# Mutating a nanobody against a DUF600 family protein

The target was a DUF600 family protein: MQKQFEILNDICKIFYENLFKFDKIIYVYKFNPEEDWVGTRMTIFLNEEKIASNFSSEIKDRISNLSQKLHDEMQSHTGGDWRKFTLTINEERKAKTEFIYEIQSCMDEFKN

The starting nanobody, numbered sequentially along its chain: EVQLVESGGGLVQAGGSLRLSCVASGIINNDRYIAWYRQPPGNERDWVATIKGSKPRYADSVKGRFTVSRDNAKNTLYLQMNSLEPEDTATYYCWDPYHDIWGQGTLVTVSS

In silico complex, binder last:
Amino acid sequence: MQKQFEILNDICKIFYENLFKFDKIIYVYKFNPEEDWVGTRMTIFLNEEKIASNFSSEIKDRISNLSQKLHDEMQSHTGGDWRKFTLTINEERKAKTEFIYEIQSCMDEFKN
Amino acid sequence: EVQLVESGGGLVQAGGSLRLSCVASGIINNDRYIAWYRQPPGNERDWVATIKGSKPRYADSVKGRFTVSRDNAKNTLYLQMNSLEPEDTATYYCWDPYHDIWGQGTLVTVSS
């Protein structure tokens, strides 16, 4: 419980350290352990438009690793096994999370 | 930093063959999925094939005609396309779902 909030804060901190200004961040992490894949997406809005993130693959890896750690921590304490996590951060740096427990489909979910 | 560049597209007659290449810059983890997608003119991107390590998967529409392979020494994925049909006309992309990185695409036109 306390540990999962620390992990969420660490994820948010990476966004804050690497974005000068934003209206909204939407980060998606989804995975399938049986098929052994991970998919992510990061959408950043500024001045009502999508902007490109300039995040390096190293920074993306840090966020992905923390997202998996969040899953493992939550599963160990609650028994829940979510397969998709969405993090939304607004301009006031207030974070919202959504967890989806349905098994995610391979590849079809990578359509635009 | 990971970047993906596709090549090998062109004009080919129905029944013909083409081989596409996807060259990765940076270190590609062989344990992660890399996917081929295509976008027909005026349509959304459709999944074509995925490879993890040396294990490929294919969309039903291309099974038996397309083969994906990997040359780790060259950091290159290949998509061998045989028995091409006009419906295969599309811009072909490779995609790293872990980093959410797309190549610029390569155009394949199949004429009757």

Every structure and binding effect described here was computed, not measured.

## Step 1: lysine 52 to arginine

The binder's Lys52, in CDR2, lay against the target's Asp36 and formed a salt bridge with it. With arginine there, the predicted hold on the target loosened sharply. No reliable pose emerged, and the mutation was dropped. The charge was preserved, so the bulkier guanidinium group may have fitted poorly.

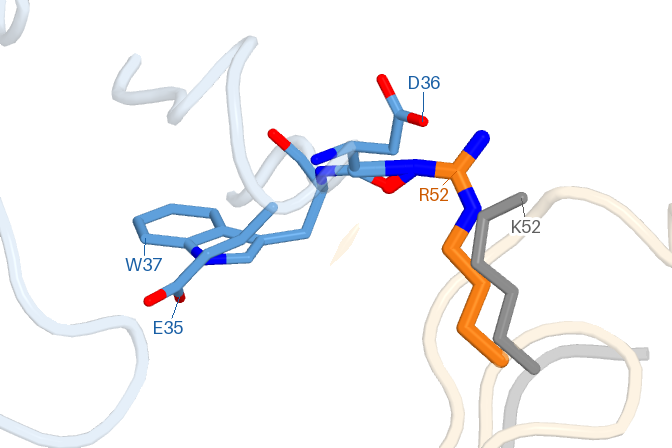
Lysine 52 to arginine beside the target's Glu35, Asp36 and Trp37, with the old side chain gray, the new one orange and target residues blue. In every panel, a dashed line is a polar contact in that particular model; the description keeps to bonds found in a majority of the models.

## Step 2: tyrosine 33 to leucine, threonine 50 to valine

Tyr33, in CDR1, rested on the target's Trp37 and Met107, and Thr50, in CDR2, also touched Met107. When we introduced both mutations, we saw tighter predicted binding, and the pair became the baseline. Leu33 kept only the Trp37 contact, while Val50 stayed on Met107. Shedding hydroxyl groups probably suited this hydrophobic surface, though the step could not apportion the credit.

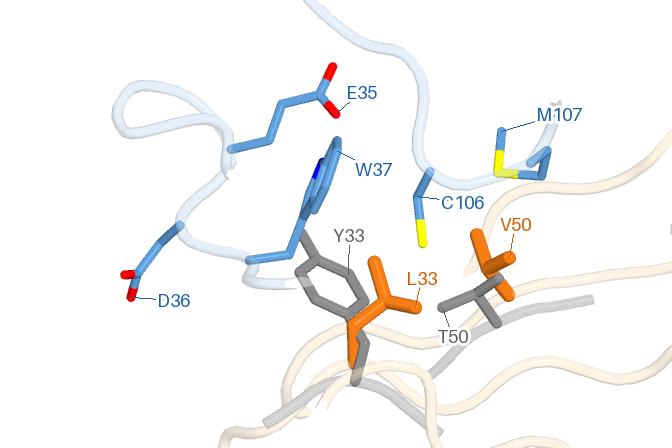
Tyrosine 33 to leucine and threonine 50 to valine, near the target's Trp37, Cys106 and Met107.

## Step 3: leucine 33 to valine, proline 97 to tyrosine

Leu33 leaned on the target's Trp37. Pro97, in CDR3, touched the target's Cys106 and made a main-chain hydrogen bond with Thr40. Computed binding went down steeply, no dependable pose remained, and neither mutation was kept. Valine may have been too short or tyrosine too large, but the effects were inseparable.

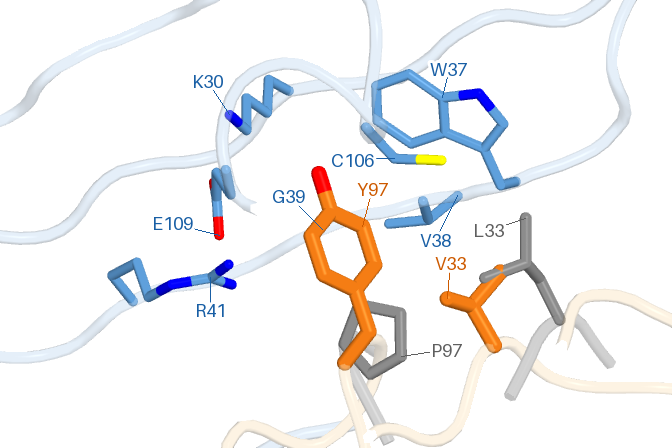
Leucine 33 to valine and proline 97 to tyrosine, with the target's Trp37, Gly39 and Cys106.

## Step 4: proline 97 to leucine

Here Pro97, with its Cys106 contact and backbone bond to the target's Thr40, was changed alone. With leucine, the modelled grip loosened, so proline stayed. Leu97 kept the backbone bond and met the target's Trp37, Gly39 and Glu109, but the binder's Lys52 lost its salt bridge to Asp36. The added hydrophobic bulk may have unsettled neighbouring contacts.

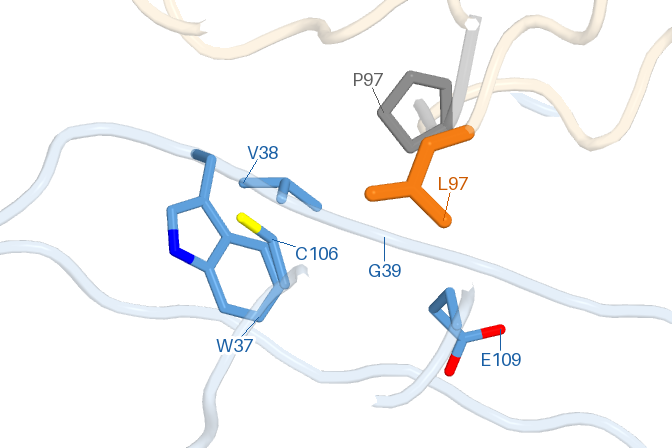
Proline 97 to leucine among the target's Trp37, Gly39, Cys106 and Glu109.

## Step 5: proline 97 to asparagine

The baseline still had Pro97 against the target's Cys106, paired through its backbone with Thr40. Introducing asparagine gave tighter predicted binding and a new baseline.

Asn97 retained the backbone pairing and added a hydrogen bond to the target's Trp37. The pose shifted: the binder's Leu33 and Ala35 reached Phe110, and its Val2 met Ser57, while its Lys52 left Asp36 and its Tyr37 and Trp47 let go of Met107. A compact amide probably suited the edge of the target's strand better than leucine had, although the rearrangement may also have contributed.

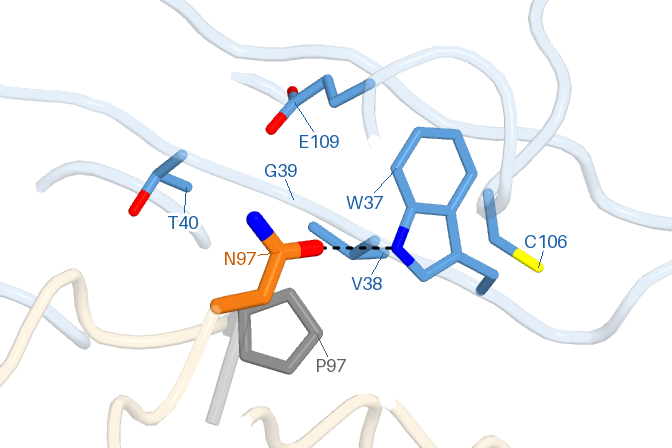
Proline 97 to asparagine beside the target's Trp37, Val38, Gly39 and Thr40.

## Step 6: valine 50 to threonine, lysine 52 to histidine

Val50 now sat on the target's Met107 and Phe110. Lys52 hydrogen-bonded to the backbone of the target's Glu35 and lay along Trp37 and Cys106. Predicted binding fell heavily, and the pair was discarded. Without a trustworthy pose, the added polarity at 50 could not be distinguished from the shorter reach at 52.

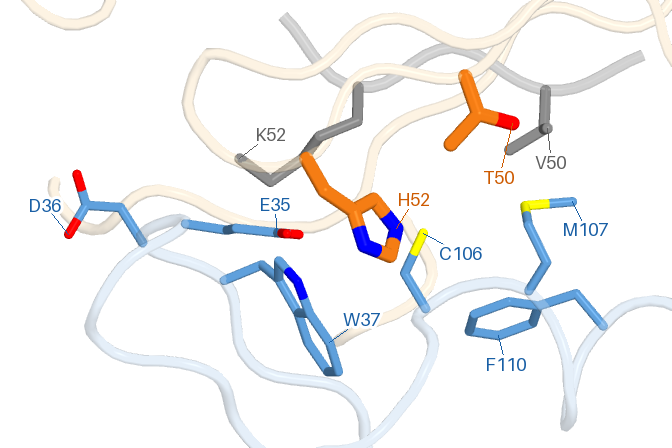
Valine 50 to threonine and lysine 52 to histidine, near the target's Glu35, Trp37, Met107 and Phe110.

## Step 7: valine 50 to glutamine, tyrosine 98 to phenylalanine

Val50 covered the target's Met107 and Phe110. Tyr98, in CDR3, rested on the target's Val38 and hydrogen-bonded to Ser64 and, through its backbone, to Thr40. With these mutations, the computed hold became far looser, and the baseline stood. No convincing pose formed. A polar amide on a hydrophobic patch and a missing tyrosine hydroxyl were both plausible causes.

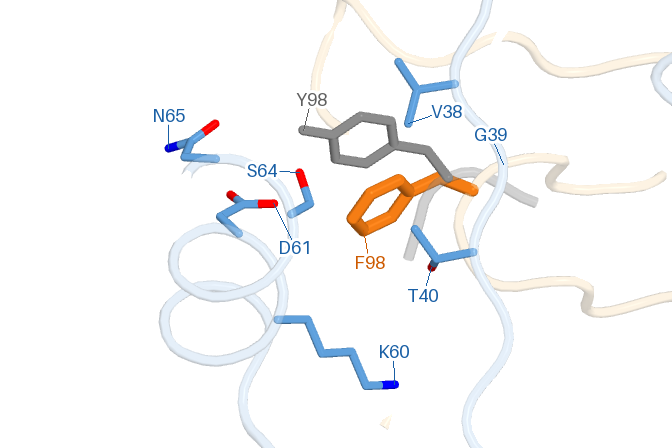
Tyrosine 98 to phenylalanine near the target's Val38, Thr40 and Ser64.

## Step 8: lysine 52 to histidine

Lys52 ran past the target's Trp37 and Cys106 to bond with the Glu35 backbone. When we introduced histidine alone, predicted binding was looser, and lysine was retained. His52 touched Glu35 and Cys106 but lacked the hydrogen bond and the Trp37 contact. The binder's Arg57 and Asp60 also released Phe110 and Asn112, respectively. A short, rigid ring probably could not match lysine's reach.

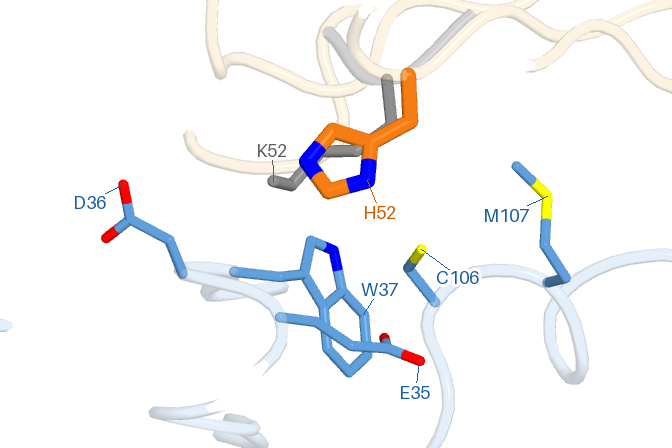
Lysine 52 to histidine beside the target's Glu35, Trp37 and Cys106.

## Step 9: arginine 57 to tyrosine

The binder's Arg57, in CDR2, lay over the target's Met107 and Phe110 and hydrogen-bonded to their backbones. Modelled binding went down markedly, and the mutation was rejected. Tyr57 kept only a packing contact with Met107, and the binder's Asp60 lost its bond to Asn112. Arginine can donate hydrogen bonds to several carbonyls at once, which likely secured this target loop as tyrosine could not.

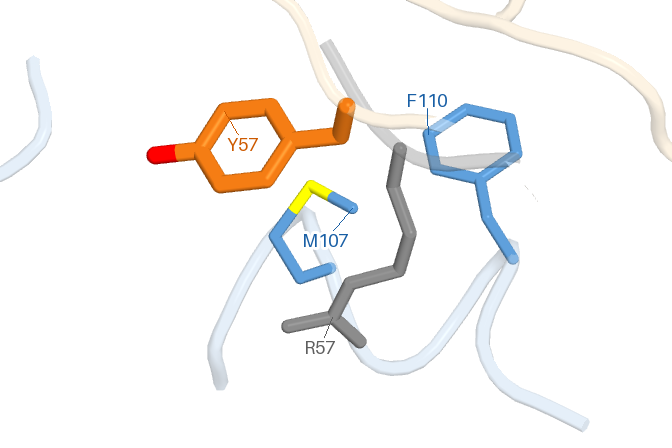
Arginine 57 to tyrosine next to the target's Met107 and Phe110.

## Step 10: valine 50 to threonine

Val50, seated on the target's Met107 and Phe110, was returned to its starting identity. With threonine, the predicted hold weakened drastically, so valine remained. No credible pose was found, and this mutation alone could account for step 6. Threonine resembles valine in shape, which pointed to its hydroxyl. The starting design had accommodated it, so the shifted pose may have made this position less tolerant of polarity.

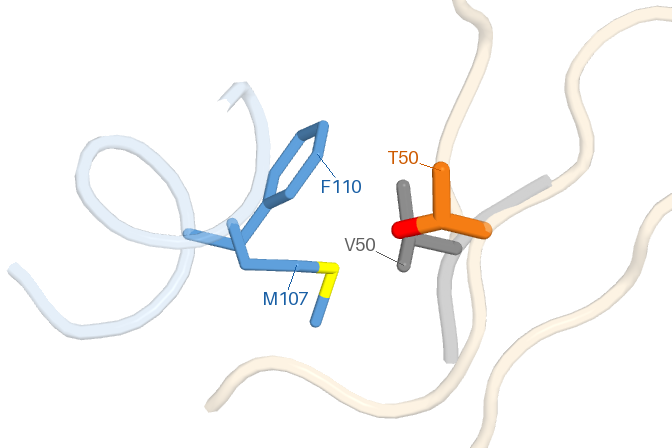
Valine 50 to threonine by the target's Met107 and Phe110.

## Step 11: tyrosine 98 to phenylalanine

Tyr98 linked the target's strand, at Val38 and Thr40, to Ser64 on a helix. Introducing phenylalanine by itself gave much looser computed binding, and it was not adopted. The Val38 and Thr40 contacts survived, but the Ser64 hydrogen bond vanished, as did the binder's more distant contacts from Arg57 to Phe110 and Asp60 to Asn112. The hydroxyl apparently helped orient the whole nanobody.

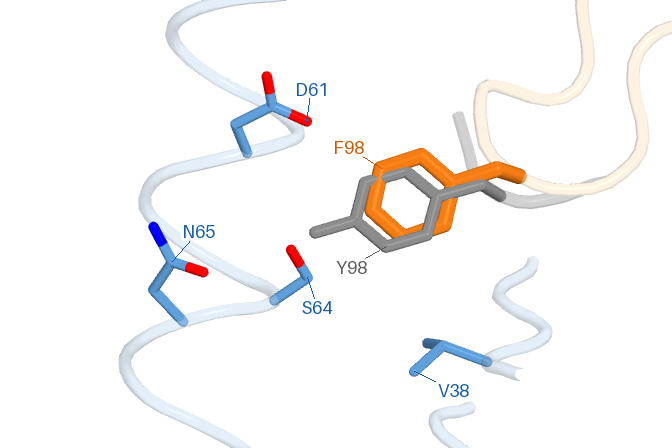
Tyrosine 98 to phenylalanine among the target's Val38, Asp61, Ser64 and Asn65.

## Step 12: proline 56 to leucine

Pro56, in CDR2, had no consistent contact with the target. Predicted binding went up, and leucine joined the baseline. Leu56 only grazed the target's Met107, but the binder's Tyr58 gained a backbone hydrogen bond to Asn112, while its Trp95 left Phe110. The benefit was probably indirect, with removal of proline's constraint letting CDR2 settle against the target's C-terminal end.

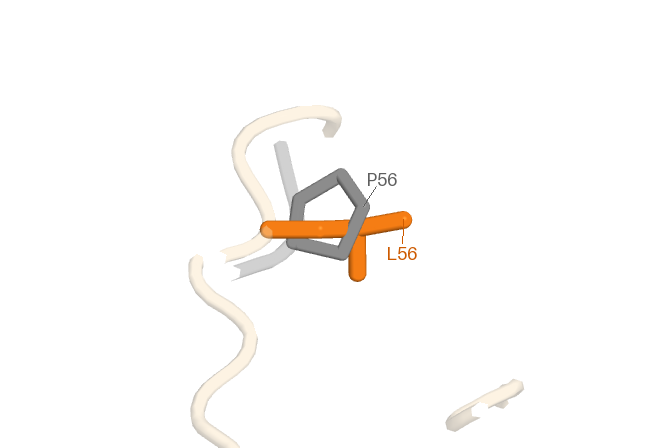
Proline 56 to leucine, with no target residue near enough to be drawn.

## Step 13: leucine 56 to histidine

Leu56 made only glancing contact with the target's Met107. With histidine, the modelled hold was essentially unchanged, and leucine stayed. His56 brushed Met107 just as lightly. That such different side chains performed alike suggested that losing proline had mattered more than what replaced it.

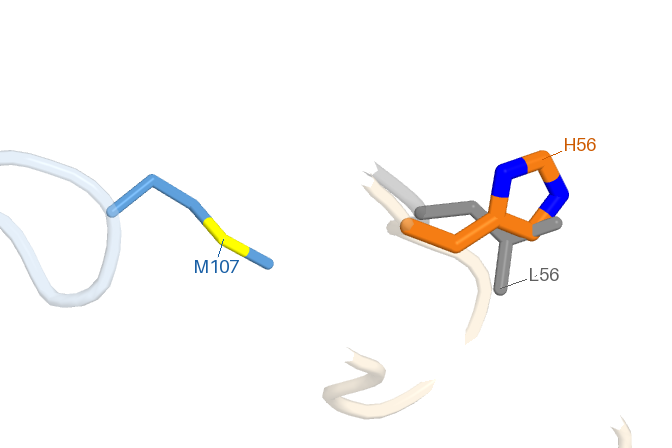
Leucine 56 to histidine near the target's Met107.

## Step 14: valine 50 to threonine, asparagine 97 to methionine

Val50 pressed on the target's Met107 and Phe110, while Asn97 hydrogen-bonded to Trp37 and the Thr40 backbone. When we introduced both mutations, predicted binding was far looser, and neither was carried forward. Thr50 scarcely reached Met107. Met97 kept the backbone bond but traded the Trp37 hydrogen bond for packing against Trp37, Gly39 and Cys106. Threonine had already been costly alone, so methionine's share remained uncertain.

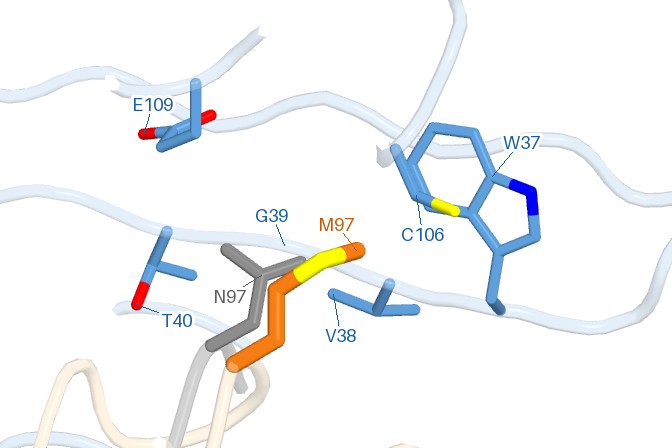
Asparagine 97 to methionine among the target's Trp37, Gly39, Thr40 and Cys106.

## Step 15: aspartate 100 to tyrosine

Asp100, in CDR3, lay against the target's Arg41, hydrogen-bonded to the Met42 backbone and used its own backbone to bond with Lys60. Computed binding dropped sharply, and aspartate was kept. Tyr100 rested on Thr40 and Arg41 without those hydrogen bonds, and the binder's Trp95 lost Arg41. A small carboxylate probably suited this basic neighbourhood much better than a bulky neutral ring.

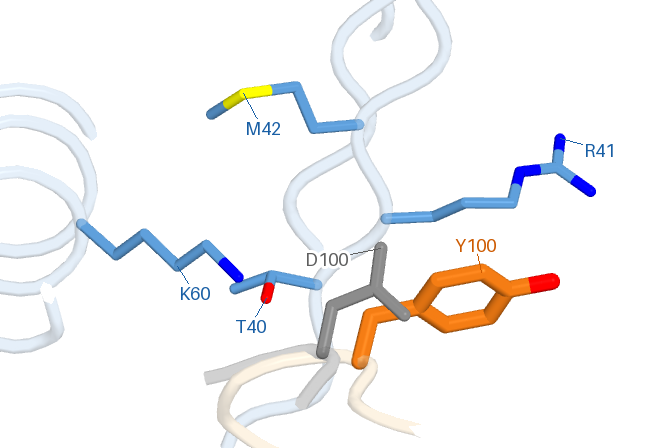
Aspartate 100 to tyrosine beside the target's Thr40, Arg41, Met42 and Lys60.

## Step 16: tryptophan 95 to glutamate

Trp95, at the base of CDR3, packed against the target's Arg41. With glutamate, the predicted grip loosened, leaving the baseline as it was. Both Glu95 and the binder's Asp100 formed salt bridges with Arg41, yet these apparently did not repay the loss of the broad indole surface and the cost of stripping water from a new charge.

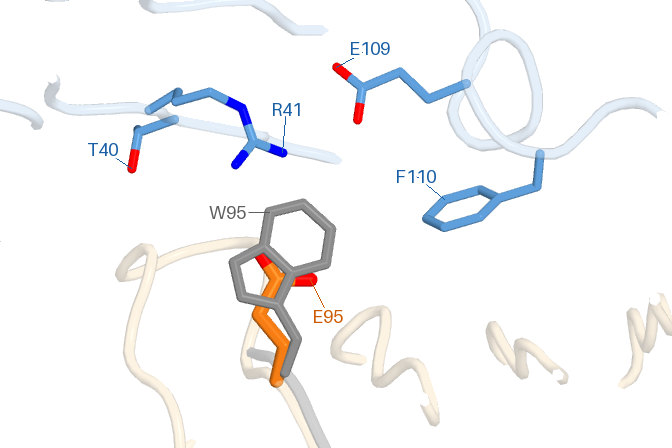
Tryptophan 95 to glutamate near the target's Arg41, Glu109 and Phe110.

## Step 17: lysine 52 to proline, asparagine 97 to isoleucine

Lys52 bonded to the backbones of the target's Glu35 and Asp36 and touched Trp37 and Cys106. Asn97 bonded to the target's Trp37 and Thr40. Introducing the pair gave much weaker modelled binding, and it was set aside. No reliable pose emerged. Both mutations removed hydrogen-bonding side chains around Trp37, and either could have been responsible.

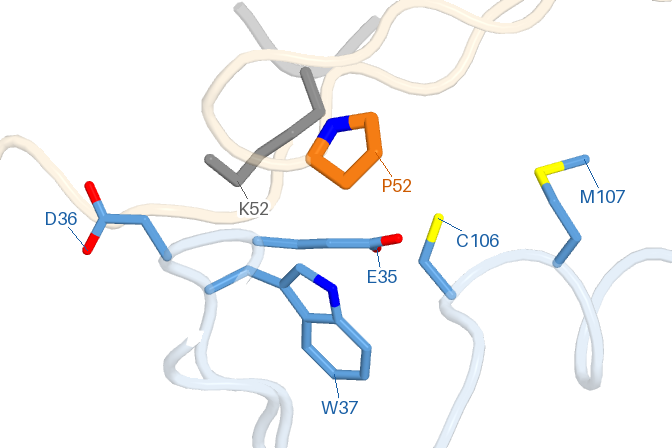
Lysine 52 to proline by the target's Glu35, Asp36, Trp37 and Cys106.

## Step 18: lysine 55 to leucine

Lys55, in CDR2, formed a salt bridge with the target's Glu35. Predicted binding stayed about level, and lysine was retained. Leu55 gave up the bridge and only skimmed the target's Met107. The ion pair probably contributed little, as is common where water competes for both charges.

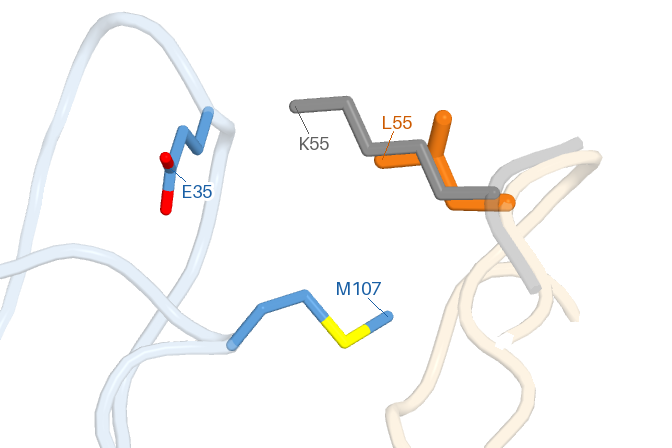
Lysine 55 to leucine with the target's Glu35 and Met107.

## The best design and what the target wanted

The best design carried tyrosine 33 to leucine, threonine 50 to valine, proline 56 to leucine and proline 97 to asparagine. It was predicted to bind far better than the starting nanobody, with a confidently modelled interface.

Its sequence was: EVQLVESGGGLVQAGGSLRLSCVASGIINNDRLIAWYRQPPGNERDWVAVIKGSKLRYADSVKGRFTVSRDNAKNTLYLQMNSLEPEDTATYYCWDNYHDIWGQGTLVTVSS

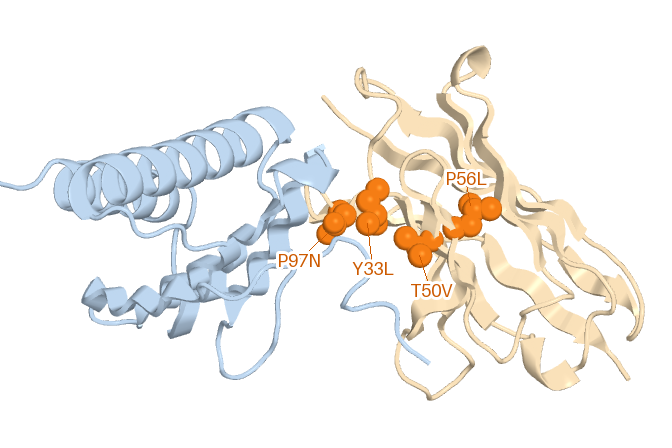
The whole final complex, with the target pale blue, the binder pale orange and the side chains that differ from the start as orange spheres.

Along the target's strand from Trp37 to Met42, the predictions favored precise hydrogen bonding by CDR3: asparagine at 97 for Trp37, tyrosine at 98 with its hydroxyl on Ser64, and aspartate at 100 beside Arg41 and Met42. Tryptophan at 95 covered Arg41 better than an acid did.

On the target's C-terminal loop, they favored nonpolar valine at 50 against Met107 and Phe110, with arginine at 57 bonding to the loop's backbone. Leu33 packed on Trp37, Cys106 and Phe110, though its contribution was never isolated. Position 52 preferred lysine's long, slender reach to the Glu35 and Asp36 backbones. Position 55 tolerated losing its charge, and 56 accepted leucine or histidine.

The predictions argued against polarity at 50, proline at 56, hydrophobic bulk at 97 and an aromatic ring at 100. They also warned against seemingly conservative swaps, since arginine at 52 and phenylalanine at 98 were among the most damaging.